# Fitting a nanobody to a nucleotidyltransferase domain

The surface this nanobody covers is made of two helical stretches and the loops beside them. One stretch displays arginines, the other carries aspartates and a methionine, and the loops add leucines and a proline. It belongs to a nucleotidyltransferase domain-containing protein from a Deltaproteobacteria bacterium.

Target sequence: MRDALQGPALHRAIARVVARHLDPRAHRVWIVGSEATGTALPGSDVDVALEGPAPVDLERLARLRSDLDMLPTLRGFDLVDLRRTSEGFRREALRVAIPLELSASG

Starting nanobody: EVQLVESGGGLVQPGGSLRLSCAASGGTIEGLTIGWFRQAPGKEREFVAAIYVLFGDTAYADSVKGRFTISADNSKNTAYLQMNSLKPEDTAVYYCAKIFRGVPHDWGQGTLVTVSS

Predicted starting complex, target first:
């Protein structure tokens, strides 16, 4: 399946989803993994990492994950809260990452 | 649980318009992402347009941008595909489906659109 939501438009849509659930002034979000390095295979999941001042409540993460799963794209998503990972995982995830702007202005 | 049924297909001349409907039953469309796909004879089914109904996020295939508009009406529990400036290459069976985690599923039976002079 081609010509679905992808690339920068997909990244902006991800940012809009995150901003609906989390305070944009307090949280940062990145695309990580193969999407960030430009090596993603067609149809592969997009890895999304986020970080705020504290771990995001698990029910809120679940709702955020649910909204990501509903984006009008043929890509799936993996969402990780870096406050809930080891420092080693965080360092590796952010080694090559695309930061996303969480502004909701259009 | 949610069942989708397409309607509104038909024969239309090039340059004409049609509006397809994707009616849902067994649950509300409000929390769904509905996609339209099409399949011409001998070709793979291809993405046309999709809408995340709750928030109104949309996506379109490049081949239909500016000509097709996807929308949803919660009160009628129906998603729509308005197709304008139709071309012979738009001829296909059109399907709607739910999209979840990037995978379309729970396909309808399809509605045939023929664009021919």

Residues are numbered sequentially along each chain, not by an antibody scheme, and CDR1 to CDR3 are the nanobody's binding loops. Every structure and every effect on binding here comes from a computer model's assessment of the interface, not from measurement. A script picks the changes, and each candidate is built on the running best and compared with it.

## The binding loops in the starting pose

Q: What does R101D, a charge reversal in CDR3, do?

A: It is predicted to be very damaging. The binder's Arg101 forms a salt bridge and a backbone hydrogen bond with target Asp69, although it also sits near target Arg65. An aspartate would probably repel Asp69, and the model can no longer place the nanobody reliably.

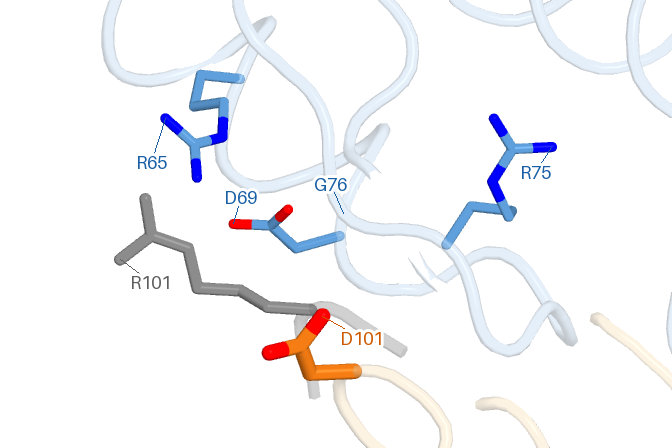
R101D, with the old side chain in gray, the new one in orange, and target residues including Arg65 and Asp69 in blue. In every panel, a dashed line is a polar contact in that particular model; the description keeps to bonds found in a majority of the models.

Q: How do T33E, Y52M, D57W and G102L, spread over all three loops, fare?

A: Together they underperform in silico. They remove side chains that hydrogen-bond to the target's Met70 backbone and Asp67 and pair with its Arg16 and Arg20. The new pose is uncertain, and no single change can be blamed.

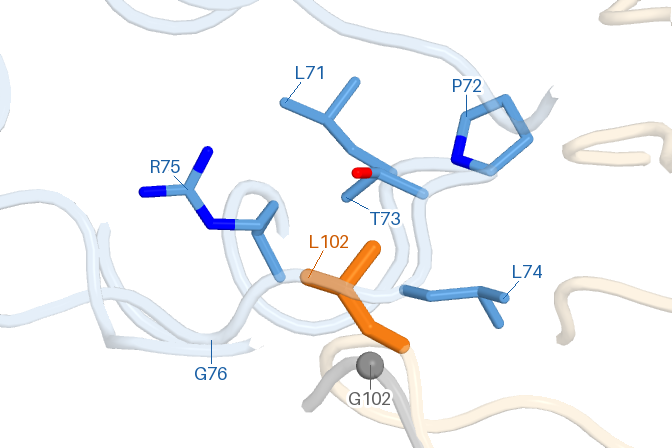
G102L laid onto the earlier pose, beside target residues Leu71 to Gly76.

Q: What about F100I in CDR3?

A: This candidate is predicted to bind far more weakly. The binder's Phe100 lies against target Asp69 and Met70, and with isoleucine no dependable pose emerges. A branched side chain may be a poor substitute for a flat ring, even though both are hydrophobic.

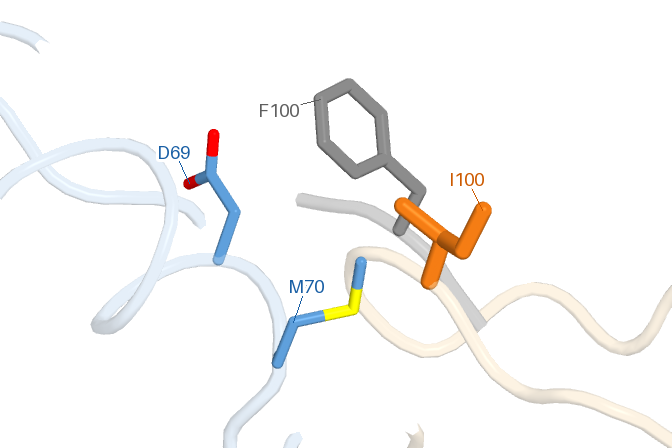
F100I beside target Asp69 and Met70.

Q: What follows from A59V in CDR2?

A: It is expected to hurt badly. The binder's Ala59 nestles against target Leu5 and Pro72. Valine leaves the docking unresolved, which suggests there is little room for its extra methyl groups.

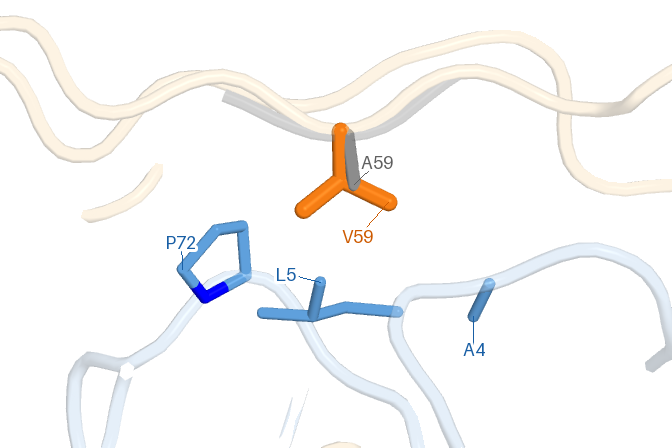
A59V laid onto the earlier pose, with target Ala4, Leu5 and Pro72.

Q: How does F55Y, adding a hydroxyl in CDR2, compare?

A: It is predicted to be advantageous and becomes the running best. Either ring rests on target Arg20, while the binder's framework Phe47 loses its contact with target Asp3. A hydroxyl may suit these polar surroundings, but the contacts do not explain the gain.

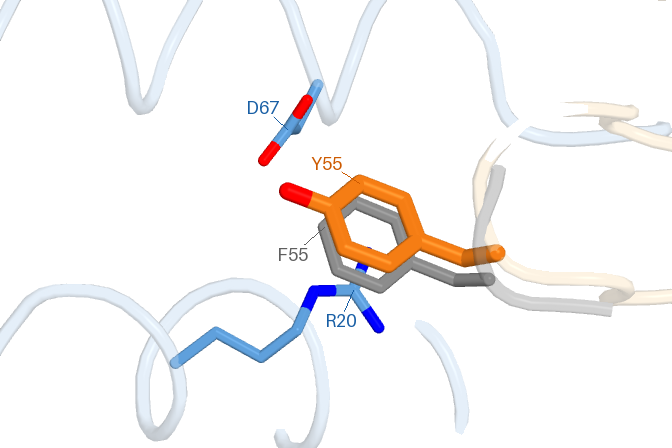
F55Y near target Arg20 and Asp67.

Q: And the same substitution in CDR3, F100Y?

A: It is predicted to be tolerated, with no clear gain, and is not kept. Tyrosine covers target Asp69 and Met70 as phenylalanine does, consistent with the ring being what matters.

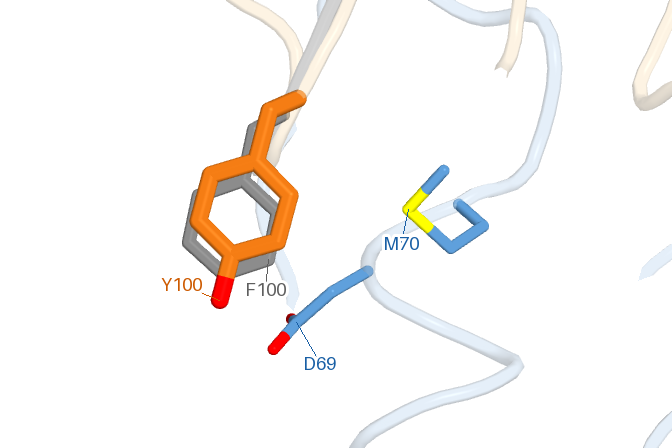
F100Y alongside target Asp69 and Met70.

Q: What does Y52L do in CDR2?

A: It underperforms severely in silico. The binder's Tyr52 hydrogen-bonds to target Asp67 and leans on Met70. Leucine cannot make that bond, which may be why the model finds no convincing placement.

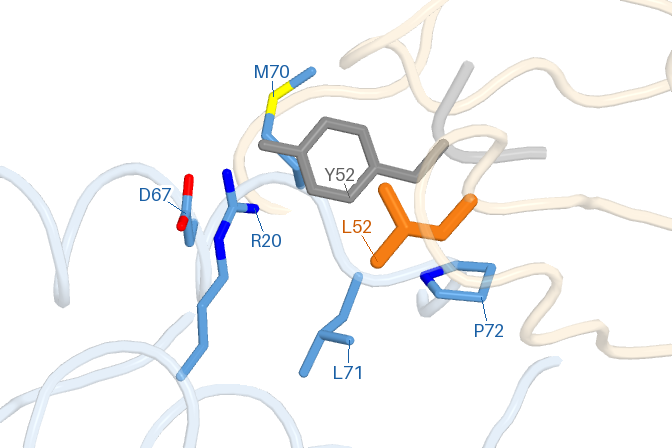
Y52L among target residues including Asp67, Met70 and Leu71.

Q: How does L32I, an isomer swap in CDR1, turn out?

A: Weaker binding is predicted. Both side chains only graze target Met70, so the contacts offer no explanation.

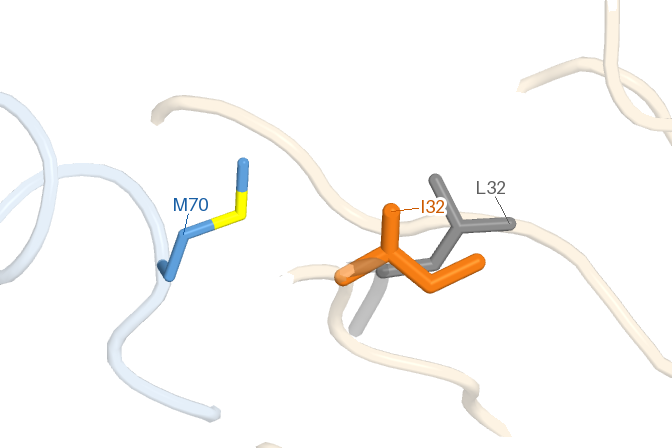
L32I next to target Met70.

Q: What happens with Y55F and D57F in CDR2, plus G102R and H105D in CDR3?

A: The set is predicted to be highly damaging, and its pose is unreliable. It undoes the earlier tyrosine gain, removes the salt bridge from binder Asp57 to target Arg20, and puts arginine where glycine skirts the target loop around Leu74. The binder's His105 has no stable contact to lose. Any of these changes could contribute.

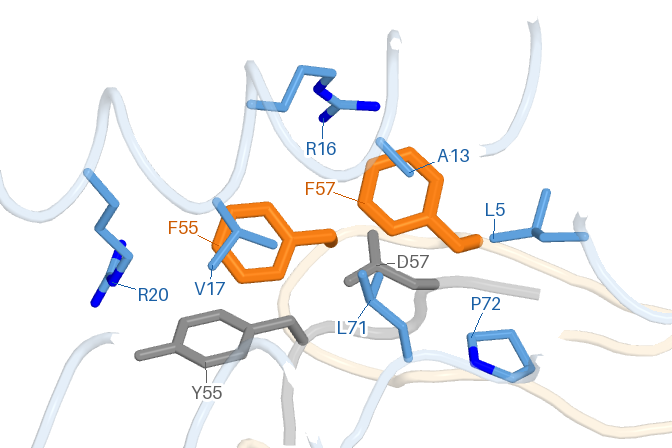
D57F and Y55F, with target residues including Arg16, Arg20 and Pro72.

## The helical face and its edges

Q: What comes of Y52L, G56D and D57I in CDR2, together with F100Y?

A: This candidate is predicted to bind far more tightly, and all four changes enter the running best. The pose shifts. Where binder Asp57 paired with target Arg20 and touched Pro72, Ile57 lies against target Ala13, Arg16 and Leu71. Binder Leu52 gives up the hydrogen bond to target Asp67 and meets Leu71 as well as Met70. The new Asp56 only brushes target Arg16, and Tyr100 keeps the old ring's contacts.

Elsewhere, binder Leu54 reaches target Arg20, and binder Tyr55 gains contact with target Val17 and a backbone hydrogen bond to Arg16. Binder Thr33 stops packing against target Met70 and Pro72.

Y52L is very damaging alone in silico, so its effect depends on its company. Plausibly, Leu52 and Ile57 form a joint hydrophobic patch around target Leu71, though no change can take the credit individually.

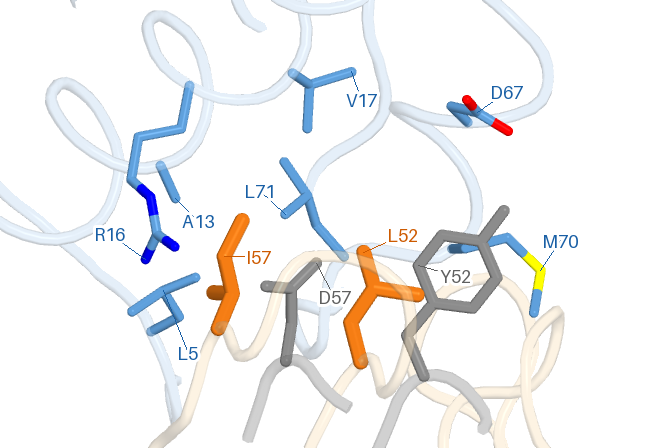
D57I and Y52L, with target residues including Ala13, Arg16, Met70 and Leu71.

Q: What is the effect of L32Y in CDR1?

A: It is expected to hurt. Tyrosine makes fuller contact with target Met70 than leucine does, so added contact is no guarantee of improvement. The source of the penalty is unclear.

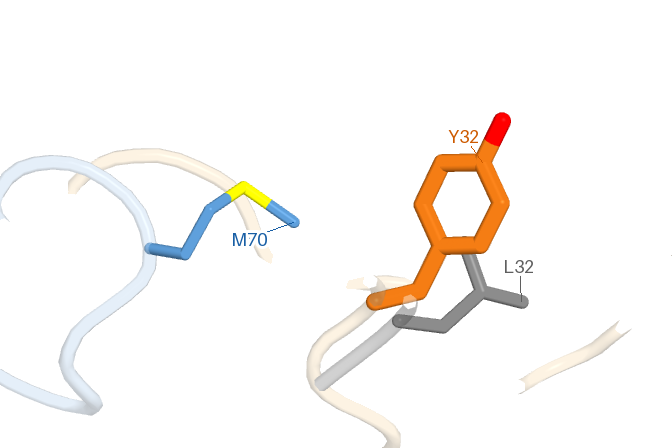
L32Y beside target Met70.

Q: How do L32F, T58V, A59G and V103L, across the three loops, perform?

A: They underperform by a wide margin in silico. Binder Ala59 fits against target Ala4, Leu5 and Pro72, whereas glycine barely reaches Ala4. Binder Phe32 has no lasting contact, and Val58 and Leu103 merely skim target Leu5 and Leu74, respectively. The lost alanine methyl is a likely contributor, though it is not tested separately.

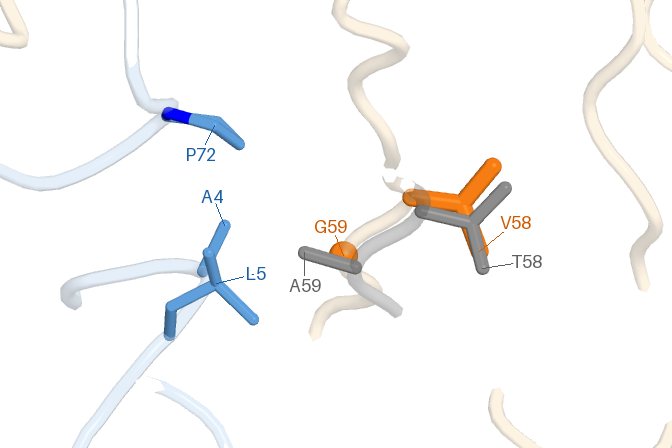
A59G and T58V near target Ala4, Leu5 and Pro72.

Q: What about G31T in CDR1, L52F and V53T in CDR2, and R101K in CDR3?

A: The combination is predicted to bind more weakly. Binder Lys101 keeps the backbone hydrogen bond with target Asp69 but loses the salt bridge, hinting that arginine's shape matters along with its charge. Binder Phe52 adds contact with target Asp67, while binder Leu54 slips off target Arg20. The threonines engage little or not at all, like the residues they replace.

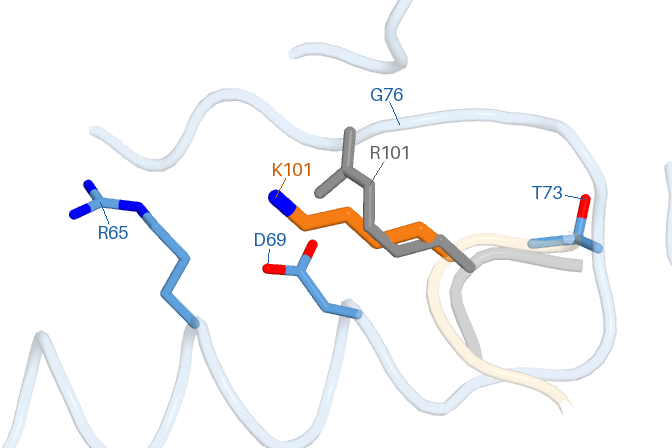
R101K with target Arg65, Asp69, Thr73 and Gly76.

Q: Where do L54W, Y55Q and I57V in CDR2, with R101L in CDR3, lead?

A: They are predicted to be severely damaging, with no trustworthy pose. In the running best, Tyr55 lies against target Arg16, Val17, Arg20 and Asp67 and hydrogen-bonds to His21 and Asp67. Glutamine is unlikely to reproduce that network. The candidate also shortens Ile57, enlarges Leu54 and removes Arg101's charge, so the cause may be shared.

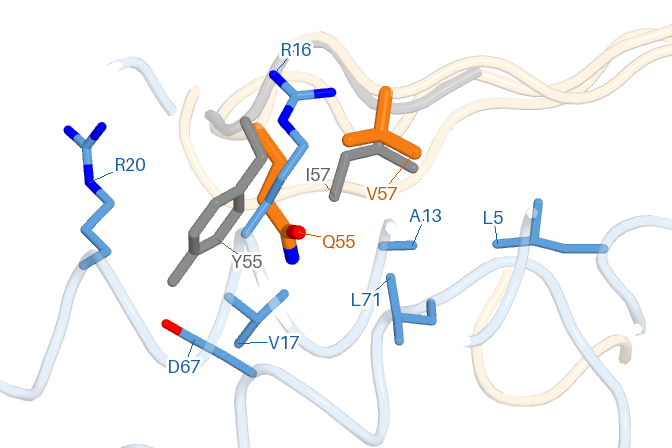
Y55Q and I57V laid onto the earlier pose, with target residues including Ala13, Arg16, Arg20 and Asp67.

Q: How does the design respond to L32D, L54F, Y100R and G102N, which involve every loop?

A: Much weaker binding is predicted. Binder Arg100 still touches target Met70 but no longer Asp69. Binder Asn102 meets target Met1 and Leu74 but lacks glycine's backbone hydrogen bond with Thr73, and framework Phe37 loses target Met1. Contacts at binder positions 32 and 54 are unchanged, which points tentatively to CDR3.

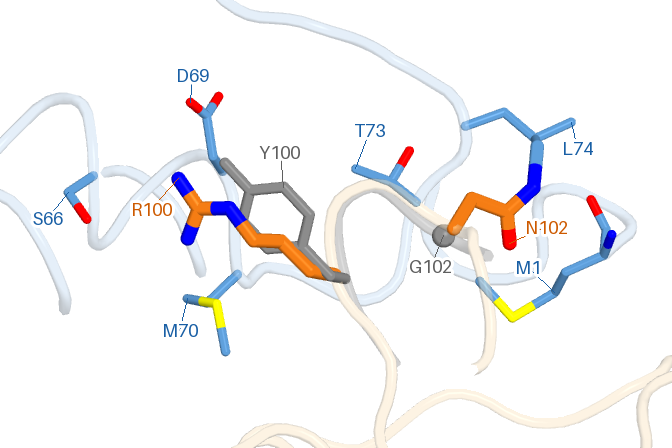
G102N and Y100R, with target residues including Met1, Asp69, Met70 and Thr73.

Q: What do L52A, L54V, Y55F and I57R, all in CDR2, do?

A: They are expected to hurt greatly, and the model cannot settle on a pose. Alanine cuts back the side chain covering target Met70 and Leu71, valine shortens the one on target Arg20, and phenylalanine lacks tyrosine's hydrogen-bonding hydroxyl. Binder Arg57 would also bring positive charge near target Arg16. These effects cannot be separated.

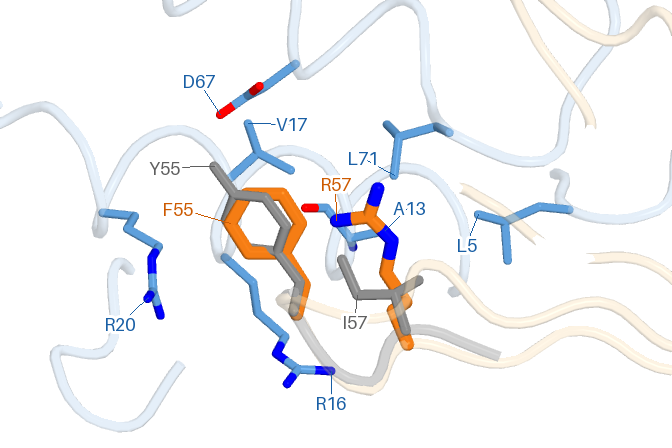
I57R and Y55F laid onto the earlier pose, with target residues including Arg16, Arg20, Asp67 and Leu71.

## Around the target's Leu74 and Arg20

Q: What does V103Y do in CDR3?

A: It is predicted to be neutral and is not carried forward. Valine has no consistent partner, and tyrosine reaches target Leu74, but that contact brings no evident benefit.

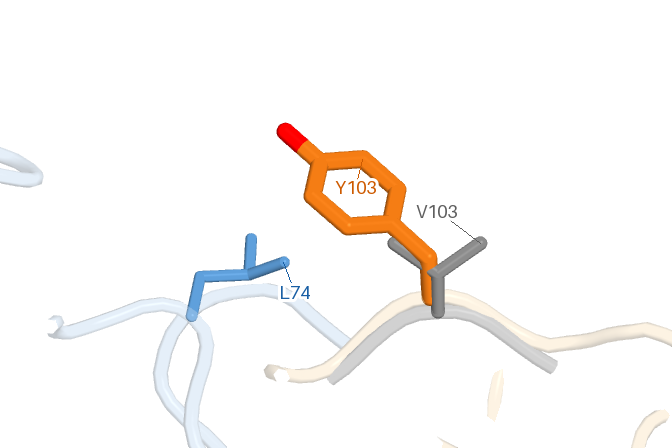
V103Y beside target Leu74.

Q: How does L54A in CDR2 fare?

A: It outperforms the running best in silico and replaces it. Leucine's packing against target Arg20 gives way to a hydrogen bond from the binder's backbone to the same residue. The smaller side chain may let the arginine approach the main chain.

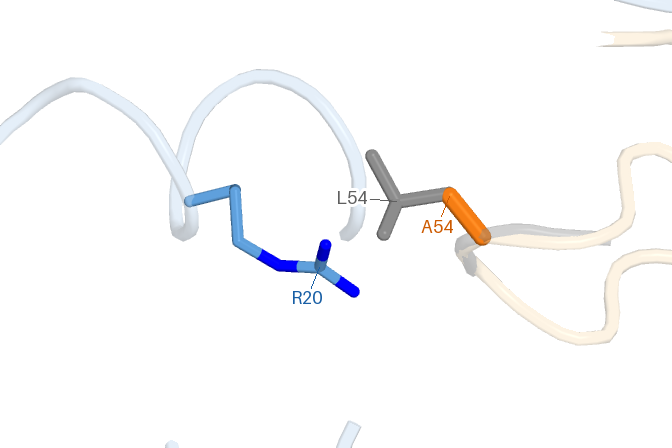
L54A beside target Arg20.

Q: And Y55D, at the neighboring position?

A: It is predicted to be very damaging. Aspartate might seem a natural partner for target Arg20, yet it scarcely touches it, and tyrosine's network disappears. Binder Ala54 loses its hydrogen bond, and binder Leu52 and Ile57 lose target Leu71 and Ala13, respectively. New contacts from binder Thr33 and Ile57 to target Pro72 do not compensate, suggesting that the tyrosine seats the whole loop.

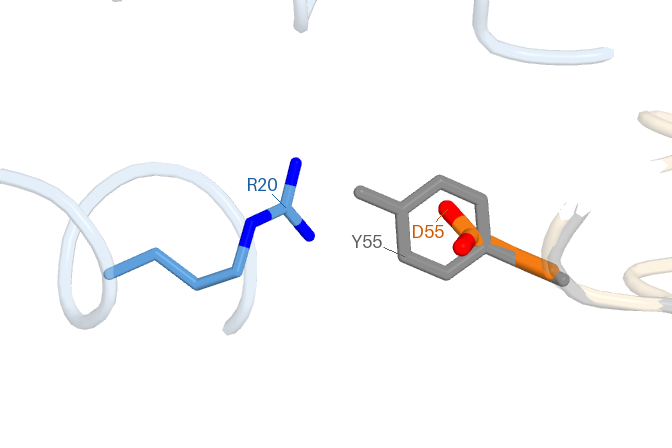
Y55D near target Arg20, with the old binder laid onto the new pose.

## The interface as a whole

The overall best is the L54A candidate, which carries Y52L, L54A, F55Y, G56D, D57I and F100Y. It is predicted to bind far more tightly than the starting nanobody, and its interface is modelled with confidence.

Final nanobody: EVQLVESGGGLVQPGGSLRLSCAASGGTIEGLTIGWFRQAPGKEREFVAAILVAYDITAYADSVKGRFTISADNSKNTAYLQMNSLKPEDTAVYYCAKIYRGVPHDWGQGTLVTVSS

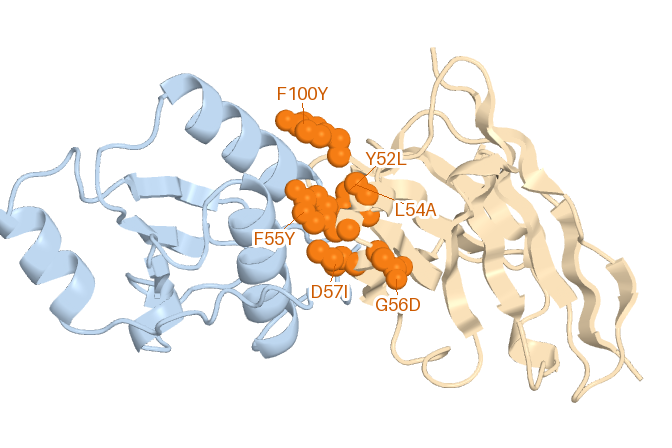
The final complex, with the target in pale blue, the binder in pale orange and side chains that differ from the start as orange spheres.

In CDR2, the predictions favor a tyrosine at 55 that spans both target helices and hydrogen-bonds to their His21 and Asp67. Beside it they prefer alanine to leucine at 54. Aliphatic side chains at 52 and 57 meet around target Leu71, but they are supported only as part of a set with Asp56 and Tyr100. Position 59 appears to need alanine's small size against target Ala4, Leu5 and Pro72.

In CDR3, they favor phenylalanine or tyrosine at 100 over target Asp69 and Met70, arginine at 101 to pair with Asp69, and probably glycine at 102, whose backbone bonds to target Thr73. The binder's Thr33 holds the target's Met70 backbone, while framework Phe37 and Phe47 cover target Met1.

The predictions argue against aspartate at binder positions 55 or 101, isoleucine at 100, valine at 59, Y52L on its own, and the replacements tried for Leu32. Extra bulk at lightly engaged positions such as 32 and 103 adds contact without improving predicted binding.